# Fitting a minibinder to a ferric uptake regulator

The site on this ferric uptake regulator family protein mixes positive charges with aliphatic and aromatic side chains, spread over helices, strands and a loop. A binder must cover the nonpolar surface without leaving polar groups stranded.

Target sequence: METGSLLSEFFRAIQNNPCIGPSHVSFYAALIELQKEKGYKEPIVIKRIEVMSMARIAGISTYHRLLKDLVAGGYIRYEARFDRKGSRVYL

Starting binder, 93 residues: GRSAFDKLFDLIIRVGADIYEKKKESGDEEFSYSDVVREALDYLIERAGGDYEEELEEQYEEAVKAAAESEEDWKDFIGDFVLVFMIQMEKNQ

The predicted pose of the binder on its target:
């Protein structure tokens, strides 16, 4: 799976959604990169701090808002986990 | 403009932070982060009028339990619960 294909499809999918801005793009790109680092597997097991670090997100409220927007828009599926294993993301 | 749900999300995160700071100012260095999470989520549920699904009740208890085991992650647990709460409420209208 090539990361360029995922990003191209994401850009196509958001063409008509003005609520998706540059920070959302950075978030999605970070998820693509994390998937690569974790062996191109789904689900991607993530923790907030690693996504924030890679996507250059400074605030926890901003992190959750961007995540909520991506889930609500149907661009990713998210399964919250309340343990130390981390949450699940499907691109 | 921002949605009412976005405003609620920011509010509950702020409520959690205010609860944390209040407990810290009381001088009780041994306060439980589970209490912070529980109080913030109770505030969210009270605001929603007490109408939420059994599935969310299980996730509520999981988030509170997780905060006792992972002190640094309490904001994450509040944030993740608010996220699943808002998605569920949007589906139910």
């Amino acid at each position: 799976m090539e990361t360029g294909s995922l990003l191209s499809e994401f850009f196509r999918a958001i063409q008509n959604n003005p609520c998706i801005g540059p920070s959302h793009v950075s978030f999605y790109a970070a998820l693509i990169e994390l998937q690569k680092e974790k062996g191109y597997k789904e689900p991607i097991v993530i923790k907030r701090i690693e996504v924030m670090s890679m996507a250059r997100i400074a605030g926890i409220s901003t992190y959750h808002r961007l995540l909520k927007d991506l889930v609500a828009g149907g661009y990713i599926r998210y399964e919250a986990r309340f343990d130390r294993k981390g949450s699940r993301v499907y691109l | 403009g921002r949605s009412a749900f976005d405003k609620l999300f920011d509010l509950i995160i702020r409520v959690g932070a205010d609860i944390y700071e209040k407990k810290k100012e009381s001088g009780d260095e041994e306060f439980s982060y589970s209490d912070v999470v529980r109080e913030a989520l109770d505030y969210l549920i009270e605001r929603a009028g007490g109408d939420y699904e059994e599935e969310l009740e299980e996730q509520y208890e999981e988030a509170v339990k997780a905060a006792a085991e992972s002190e640094e992650d309490w904001k994450d647990f509040i944030g993740d619960f608010v996220l699943v709460f808002m998605i569920q409420m949007e589906k139910n209208q």

Initially, binder helix 1 lies against the target's Ser61 and His64, helix 3 against its Phe82, and helix 4 runs from its Arg48 past Tyr78 to Val71. All structures and binding changes here are computed, not measured. Each design is compared with the parent sequence, the best one up to that point.

## Design 1: L83V

The predicted effect of L83V on binding is a large improvement. Leu83, in helix 4, touches the target's Leu67, Lys68 and Tyr78. Valine keeps these and adds His64, while neighboring Val84 gains Tyr78. The shorter side chain may let the helix sit closer. This becomes the parent sequence.

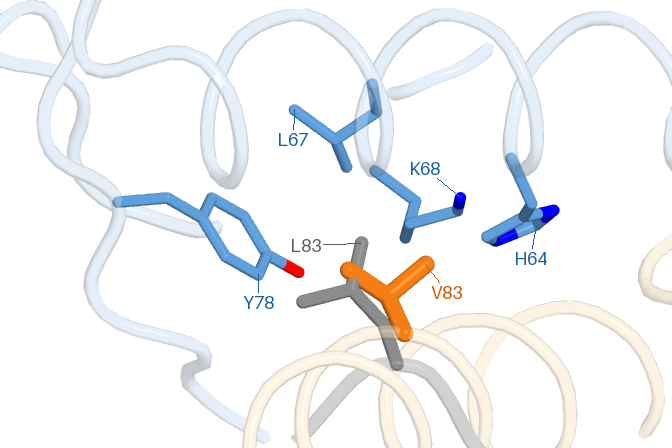
L83V by the target's His64, Leu67, Lys68 and Tyr78, with the old side chain gray, the new orange and target residues blue. Only one of the repeated predictions is pictured each time, with dashes for its possible hydrogen bonds; a bond that most other predictions lack is treated as absent in the text.

## Design 2: F5Y

Against the parent sequence, F5Y likely loses on binding. Phe5, in helix 1, rests against the target's His64, Arg65 and Lys68. Tyrosine gives up Lys68, perhaps because its hydroxyl fits poorly here.

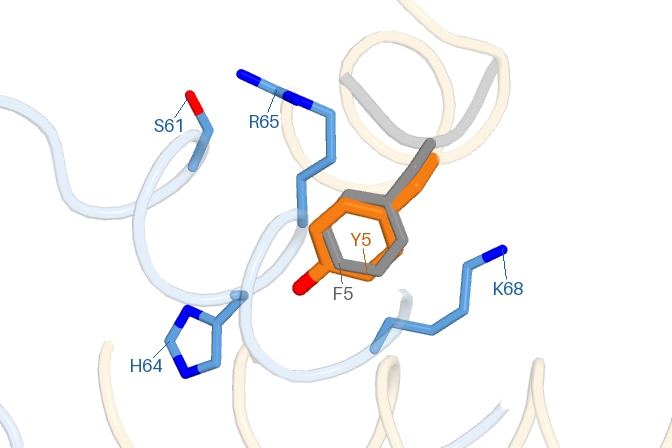
F5Y by the target's His64, Arg65 and Lys68.

## Design 3: F5R

Modelling F5R suggests much poorer binding, and no reliable complex emerges. Arginine removes the ring and brings positive charge toward the target's Arg65 and Lys68, where repulsion is plausible.

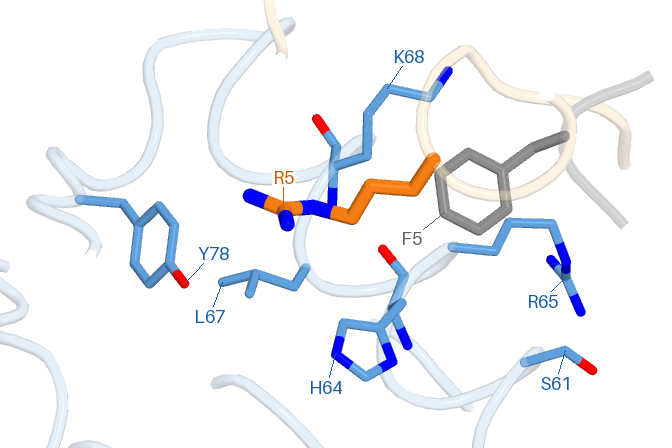
F5R, overlaid on the parent's pose, by the target's His64, Arg65 and Lys68.

## Design 4: D80L

Relative to the parent sequence, D80L is predicted to make a far poorer binder. Asp80, in helix 4, hydrogen-bonds to the target's His64 and Tyr78 and touches its Phe82. Leucine's side chain cannot form such bonds, which may be why the binder's placement becomes uncertain.

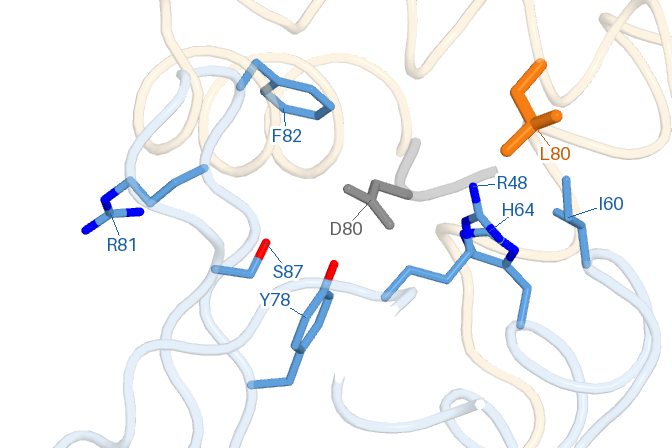
D80L, overlaid on the parent's pose, by the target's His64, Tyr78 and Phe82.

## Design 5: A63S+S70A

With A63S+S70A, predicted affinity falls. Ala63, in helix 3, lies against the target's Phe82, which the more polar serine only grazes. Loop residue 70 loses its faint touch on the target's Arg84, and binder Val83 loses Leu67 and Tyr78. Either edit could be responsible.

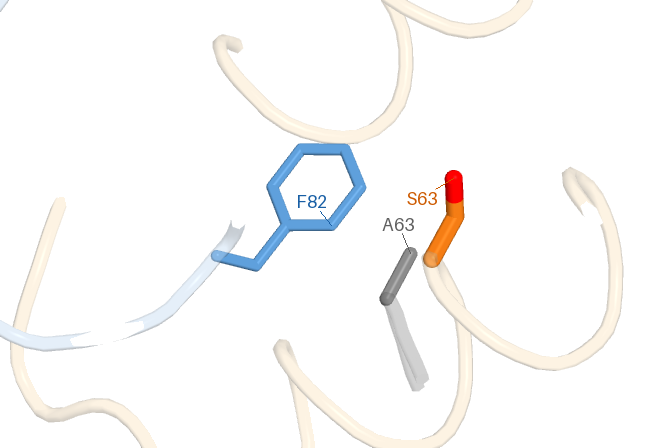
A63S by the target's Phe82.

## Design 6: K75W

The computed effect of K75W on binding is a large reduction. Lys75, in helix 4, has no persistent target partner in the parent, yet tryptophan leaves the complex without a dependable model. The contacts do not explain this.

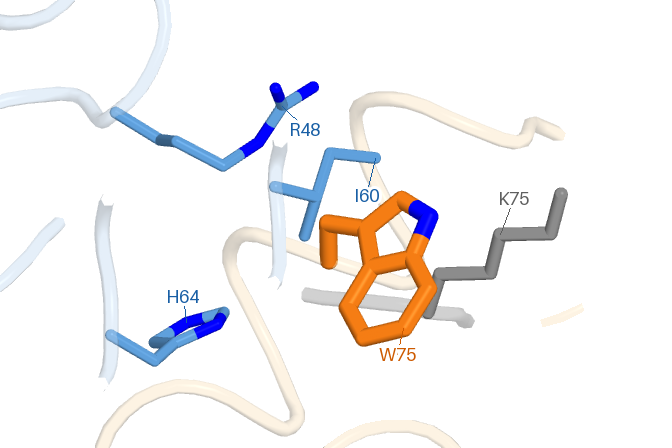
K75W by the target's Arg48, Ile60 and His64.

## Design 7: E90W

E90W likely loses heavily to the parent sequence on binding. Glu90, late in helix 4, forms a salt bridge with the target's Lys68. Tryptophan touches Ala72 instead, apparently a poor exchange for the charge pair.

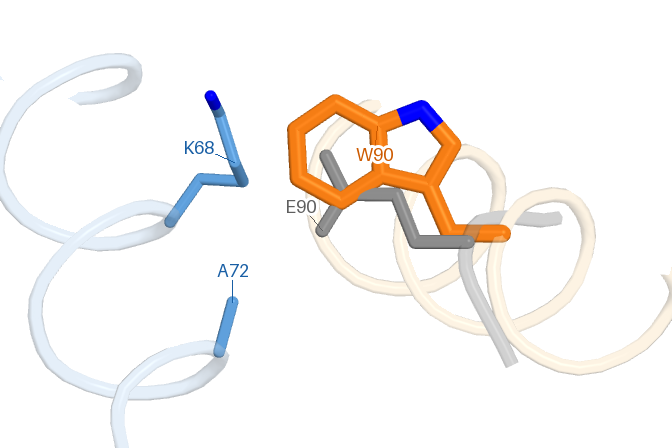
E90W by the target's Lys68 and Ala72.

## Design 8: I13M

Modelling I13M suggests better binding. Neither side chain at this helix 1 position steadily touches the target. Elsewhere, binder Glu69 gains a backbone hydrogen bond to the target's Arg84 and binder Phe81 meets its Phe82, though Val83 loses Tyr78. Flexible methionine may adjust how the binder's helices fit together. The edit is carried forward.

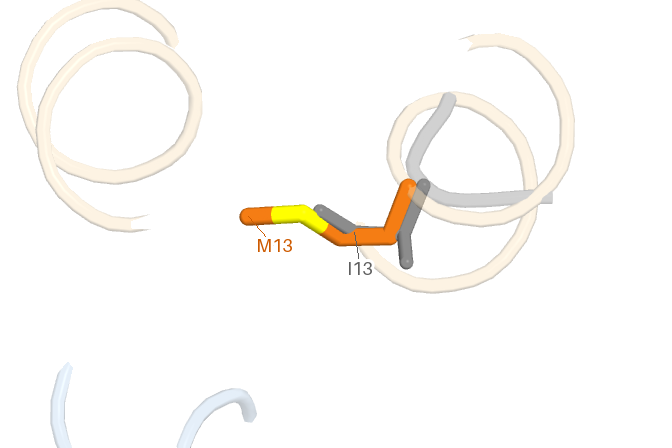
I13M, with no target residue close enough to draw.

## Design 9: F5Y+D80F

Relative to the parent sequence, F5Y+D80F is expected to bind far more poorly, with no trustworthy placement. The edits disturb Phe5's nonpolar contacts and remove the carboxylate that bonds to the target's His64. F5Y alone was milder on an earlier parent, so D80F probably contributes.

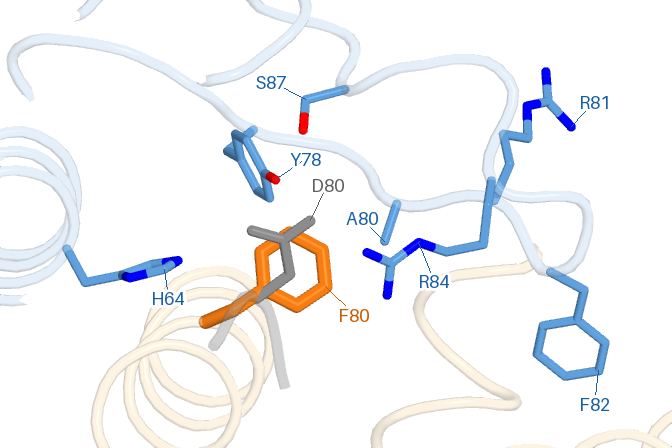
D80F by the target's His64, Tyr78 and Phe82.

## Design 10: I87V+K91R

With I87V+K91R, predicted affinity rises. In helix 4, Ile87 touches the target's Val71, whereas valine also reaches Lys68 and Ala72. Val83 regains Tyr78, although binder Glu62 and Asp80 leave the target's Phe82. Residue 91 has no lasting contact before or after. A closer fit at 87 is plausible, but neither edit is tested alone. Both enter the parent sequence.

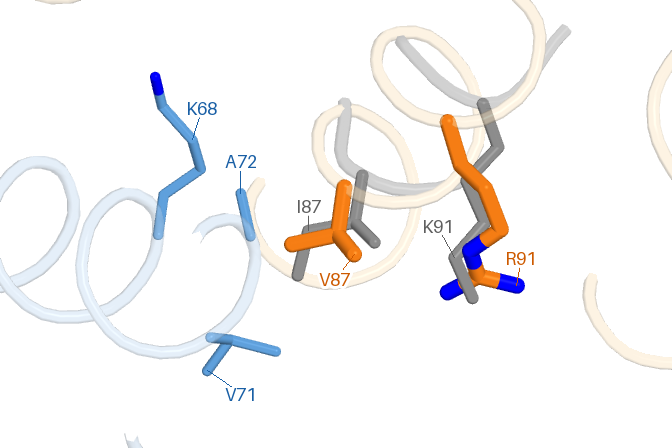
I87V+K91R, with the target's Lys68, Val71 and Ala72.

## Design 11: F5Q+F9V

The predicted effect of F5Q+F9V on binding is a large reduction, and the binder's position is unresolved. Phe9 had covered the target's Ile60, Ser61 and His64, adjoining Phe5's patch. Removing both rings probably strips helix 1 of its nonpolar footing.

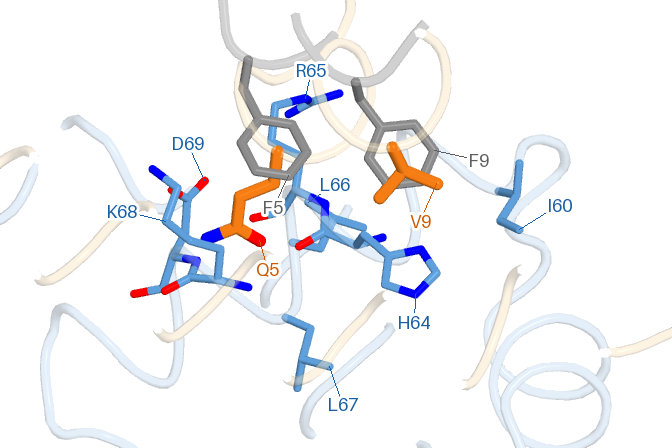
F5Q+F9V, overlaid on the parent's pose, by the target's Ile60, His64, Arg65 and Lys68.

## Design 12: F9V

Against the parent sequence, F9V alone likely loses badly on binding. Valine retains the target's Ser61 but seems too short to reach Ile60 and His64. A new contact between binder Asp6 and the target's Arg65 does not compensate.

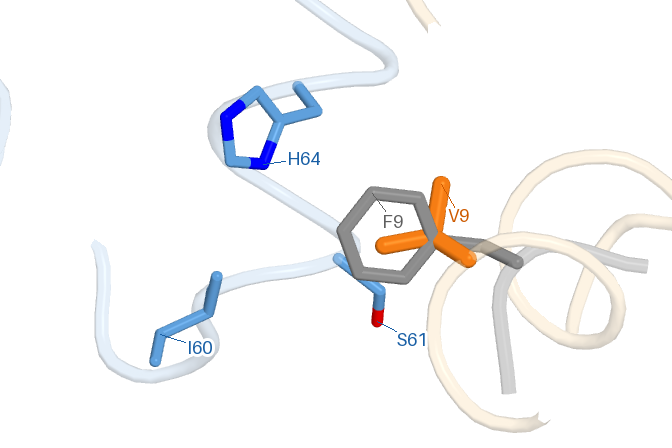
F9V by the target's Ile60, Ser61 and His64.

## Design 13: F9V+D73L

Modelling F9V+D73L suggests much poorer binding. The binder shifts, and Val9 has no stable target contact. In helix 4, Asp73 had brushed the target's Arg84; leucine meets its Phe82 instead, while binder Gln59 and Ala63 leave that ring. Despite new contacts with the target's Arg81, D73L does not rescue F9V.

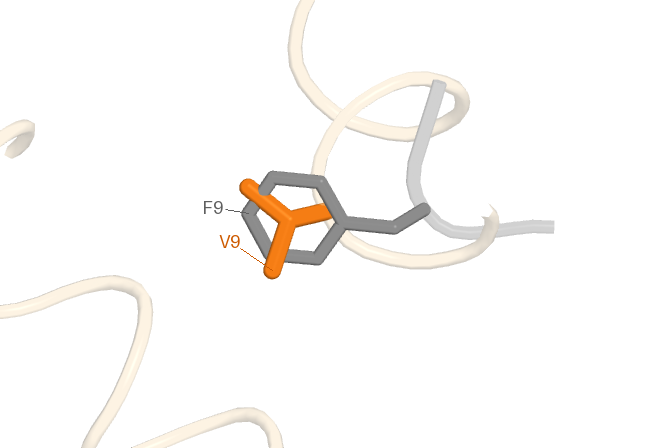
F9V, with the parent overlaid on the new pose and no target residue close enough to draw.

## Design 14: S70I

Relative to the parent sequence, S70I is predicted to make a far poorer binder. Ser70 only skims the target's Arg84, and isoleucine makes fuller contact, so contacts do not explain the loss. The binder's loop may prefer a small polar residue.

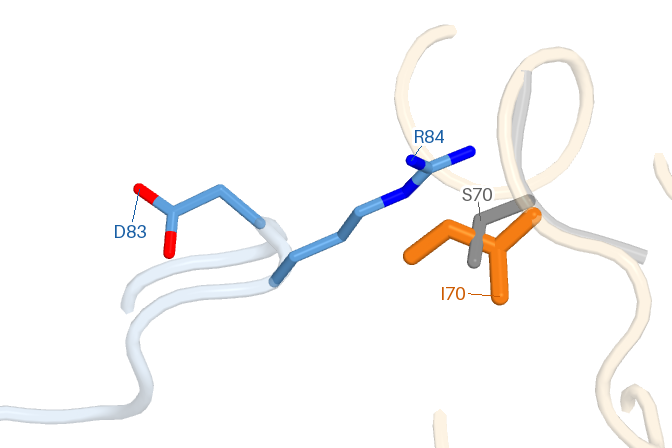
S70I by the target's Asp83 and Arg84.

## Design 15: V84W

With V84W, predicted affinity falls sharply. Val84, in helix 4, touches the target's Tyr78, whereas tryptophan finds no consistent partner. Binder Val87 also loses Ala72, and Gln59 and Phe81 lose Phe82, suggesting that the bulk unsettles the surrounding fit.

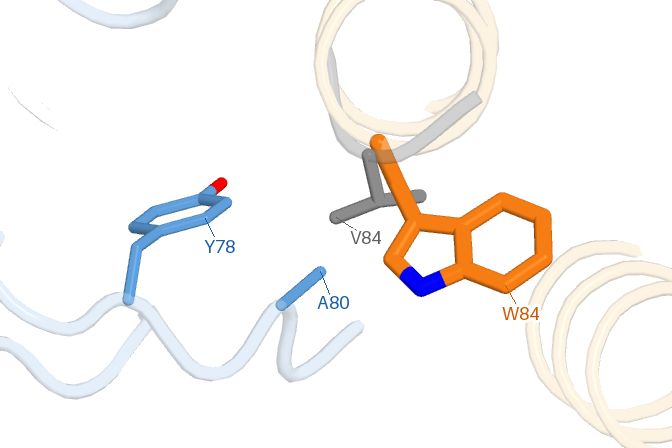
V84W by the target's Tyr78 and Ala80.

## Design 16: F9M

The computed effect of F9M on binding is a large reduction. Methionine keeps the target's His64 but loses Ile60 and Ser61, and binder Asp80 loses its hydrogen bond to Tyr78. As with valine, hydrophobicity seems insufficient without the broad ring.

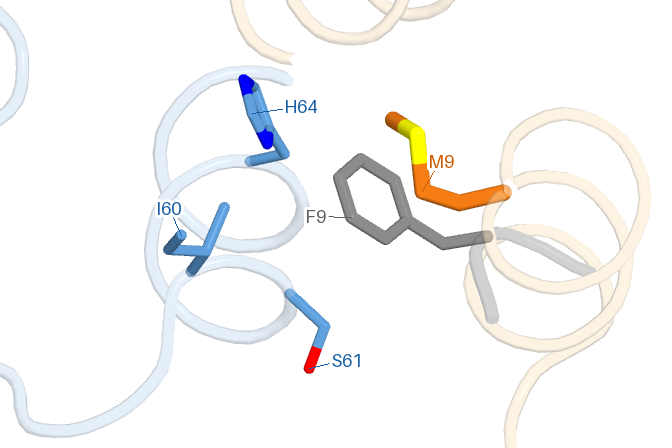
F9M by the target's Ile60, Ser61 and His64.

## Design 17: D6S+Q88Y

D6S+Q88Y likely loses to the parent sequence on binding by a wide margin. Serine trades Asp6's salt bridge with the target's Arg65 for a glancing touch, and nearby Phe9 loses Ile60 and His64. Residue 88, in helix 4, has no regular target contact either way. The lost charge pair is the likelier cause, though not isolated.

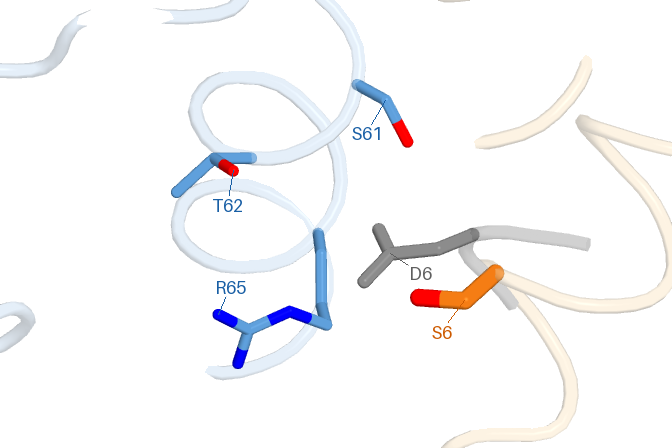
D6S by the target's Ser61, Thr62 and Arg65.

## Design 18: I19A+K23R

Modelling I19A+K23R suggests essentially unchanged binding. Neither helix 1 position engages the target before or after, and a new contact between binder Phe77 and the target's Asp83 brings no evident benefit. The parent sequence stays.

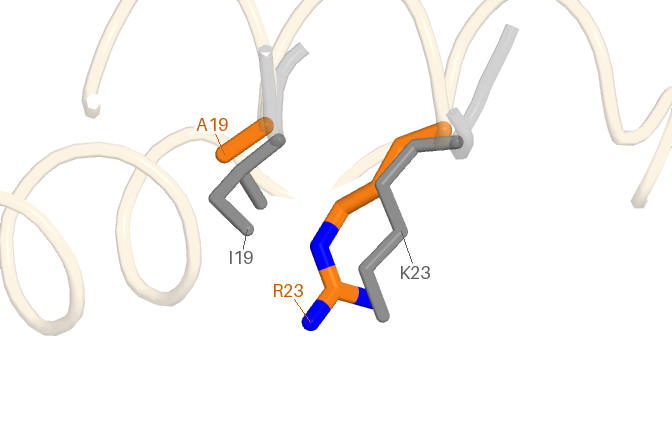
I19A+K23R, with no target residue close enough to draw.

## What the target asks of a binder

Design 10 is the best overall. It carries L83V+I13M+I87V+K91R and is predicted to bind far better than the start, with a confidently modelled interface.

Final sequence: GRSAFDKLFDLIMRVGADIYEKKKESGDEEFSYSDVVREALDYLIERAGGDYEEELEEQYEEAVKAAAESEEDWKDFIGDFVVVFMVQMERNQ

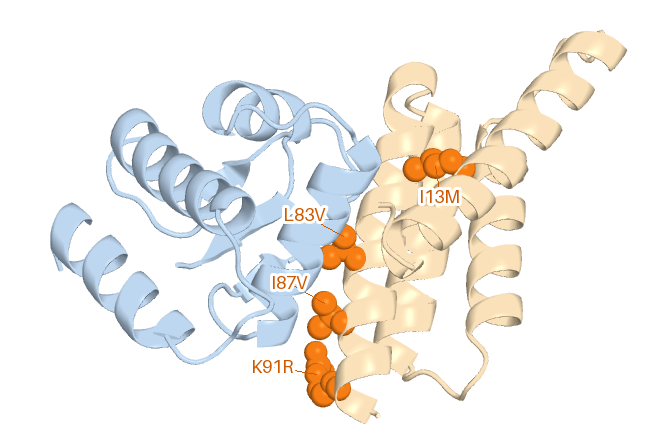
The final complex, with the target pale blue, the binder pale orange and side chains that differ from the start as orange spheres.

The predictions favor phenylalanine at binder positions 5 and 9, covering the target helix from Ile60 to Lys68. Along helix 4 they favor compact nonpolar side chains: valines at 83, 84 and 87 together meet the target's His64, Leu67, Lys68, Val71, Ala72 and Tyr78. The target's Phe82 is surrounded by binder Gln59, Ala63, Ala66, Phe77 and Phe81. Away from direct contact, methionine is preferred to isoleucine at 13.

Acidic side chains answer the site's polar groups. Binder Asp80 hydrogen-bonds to the target's His64 and Tyr78, while Asp6, Glu90 and Asp76 (never varied) pair with its Arg65, Lys68 and Arg48, respectively.

The predictions argue against replacing either helix 1 ring, placing positive charge at 5, trading the acids at 80 or 90 for hydrophobic groups, or adding bulk at 70, 75 or 84.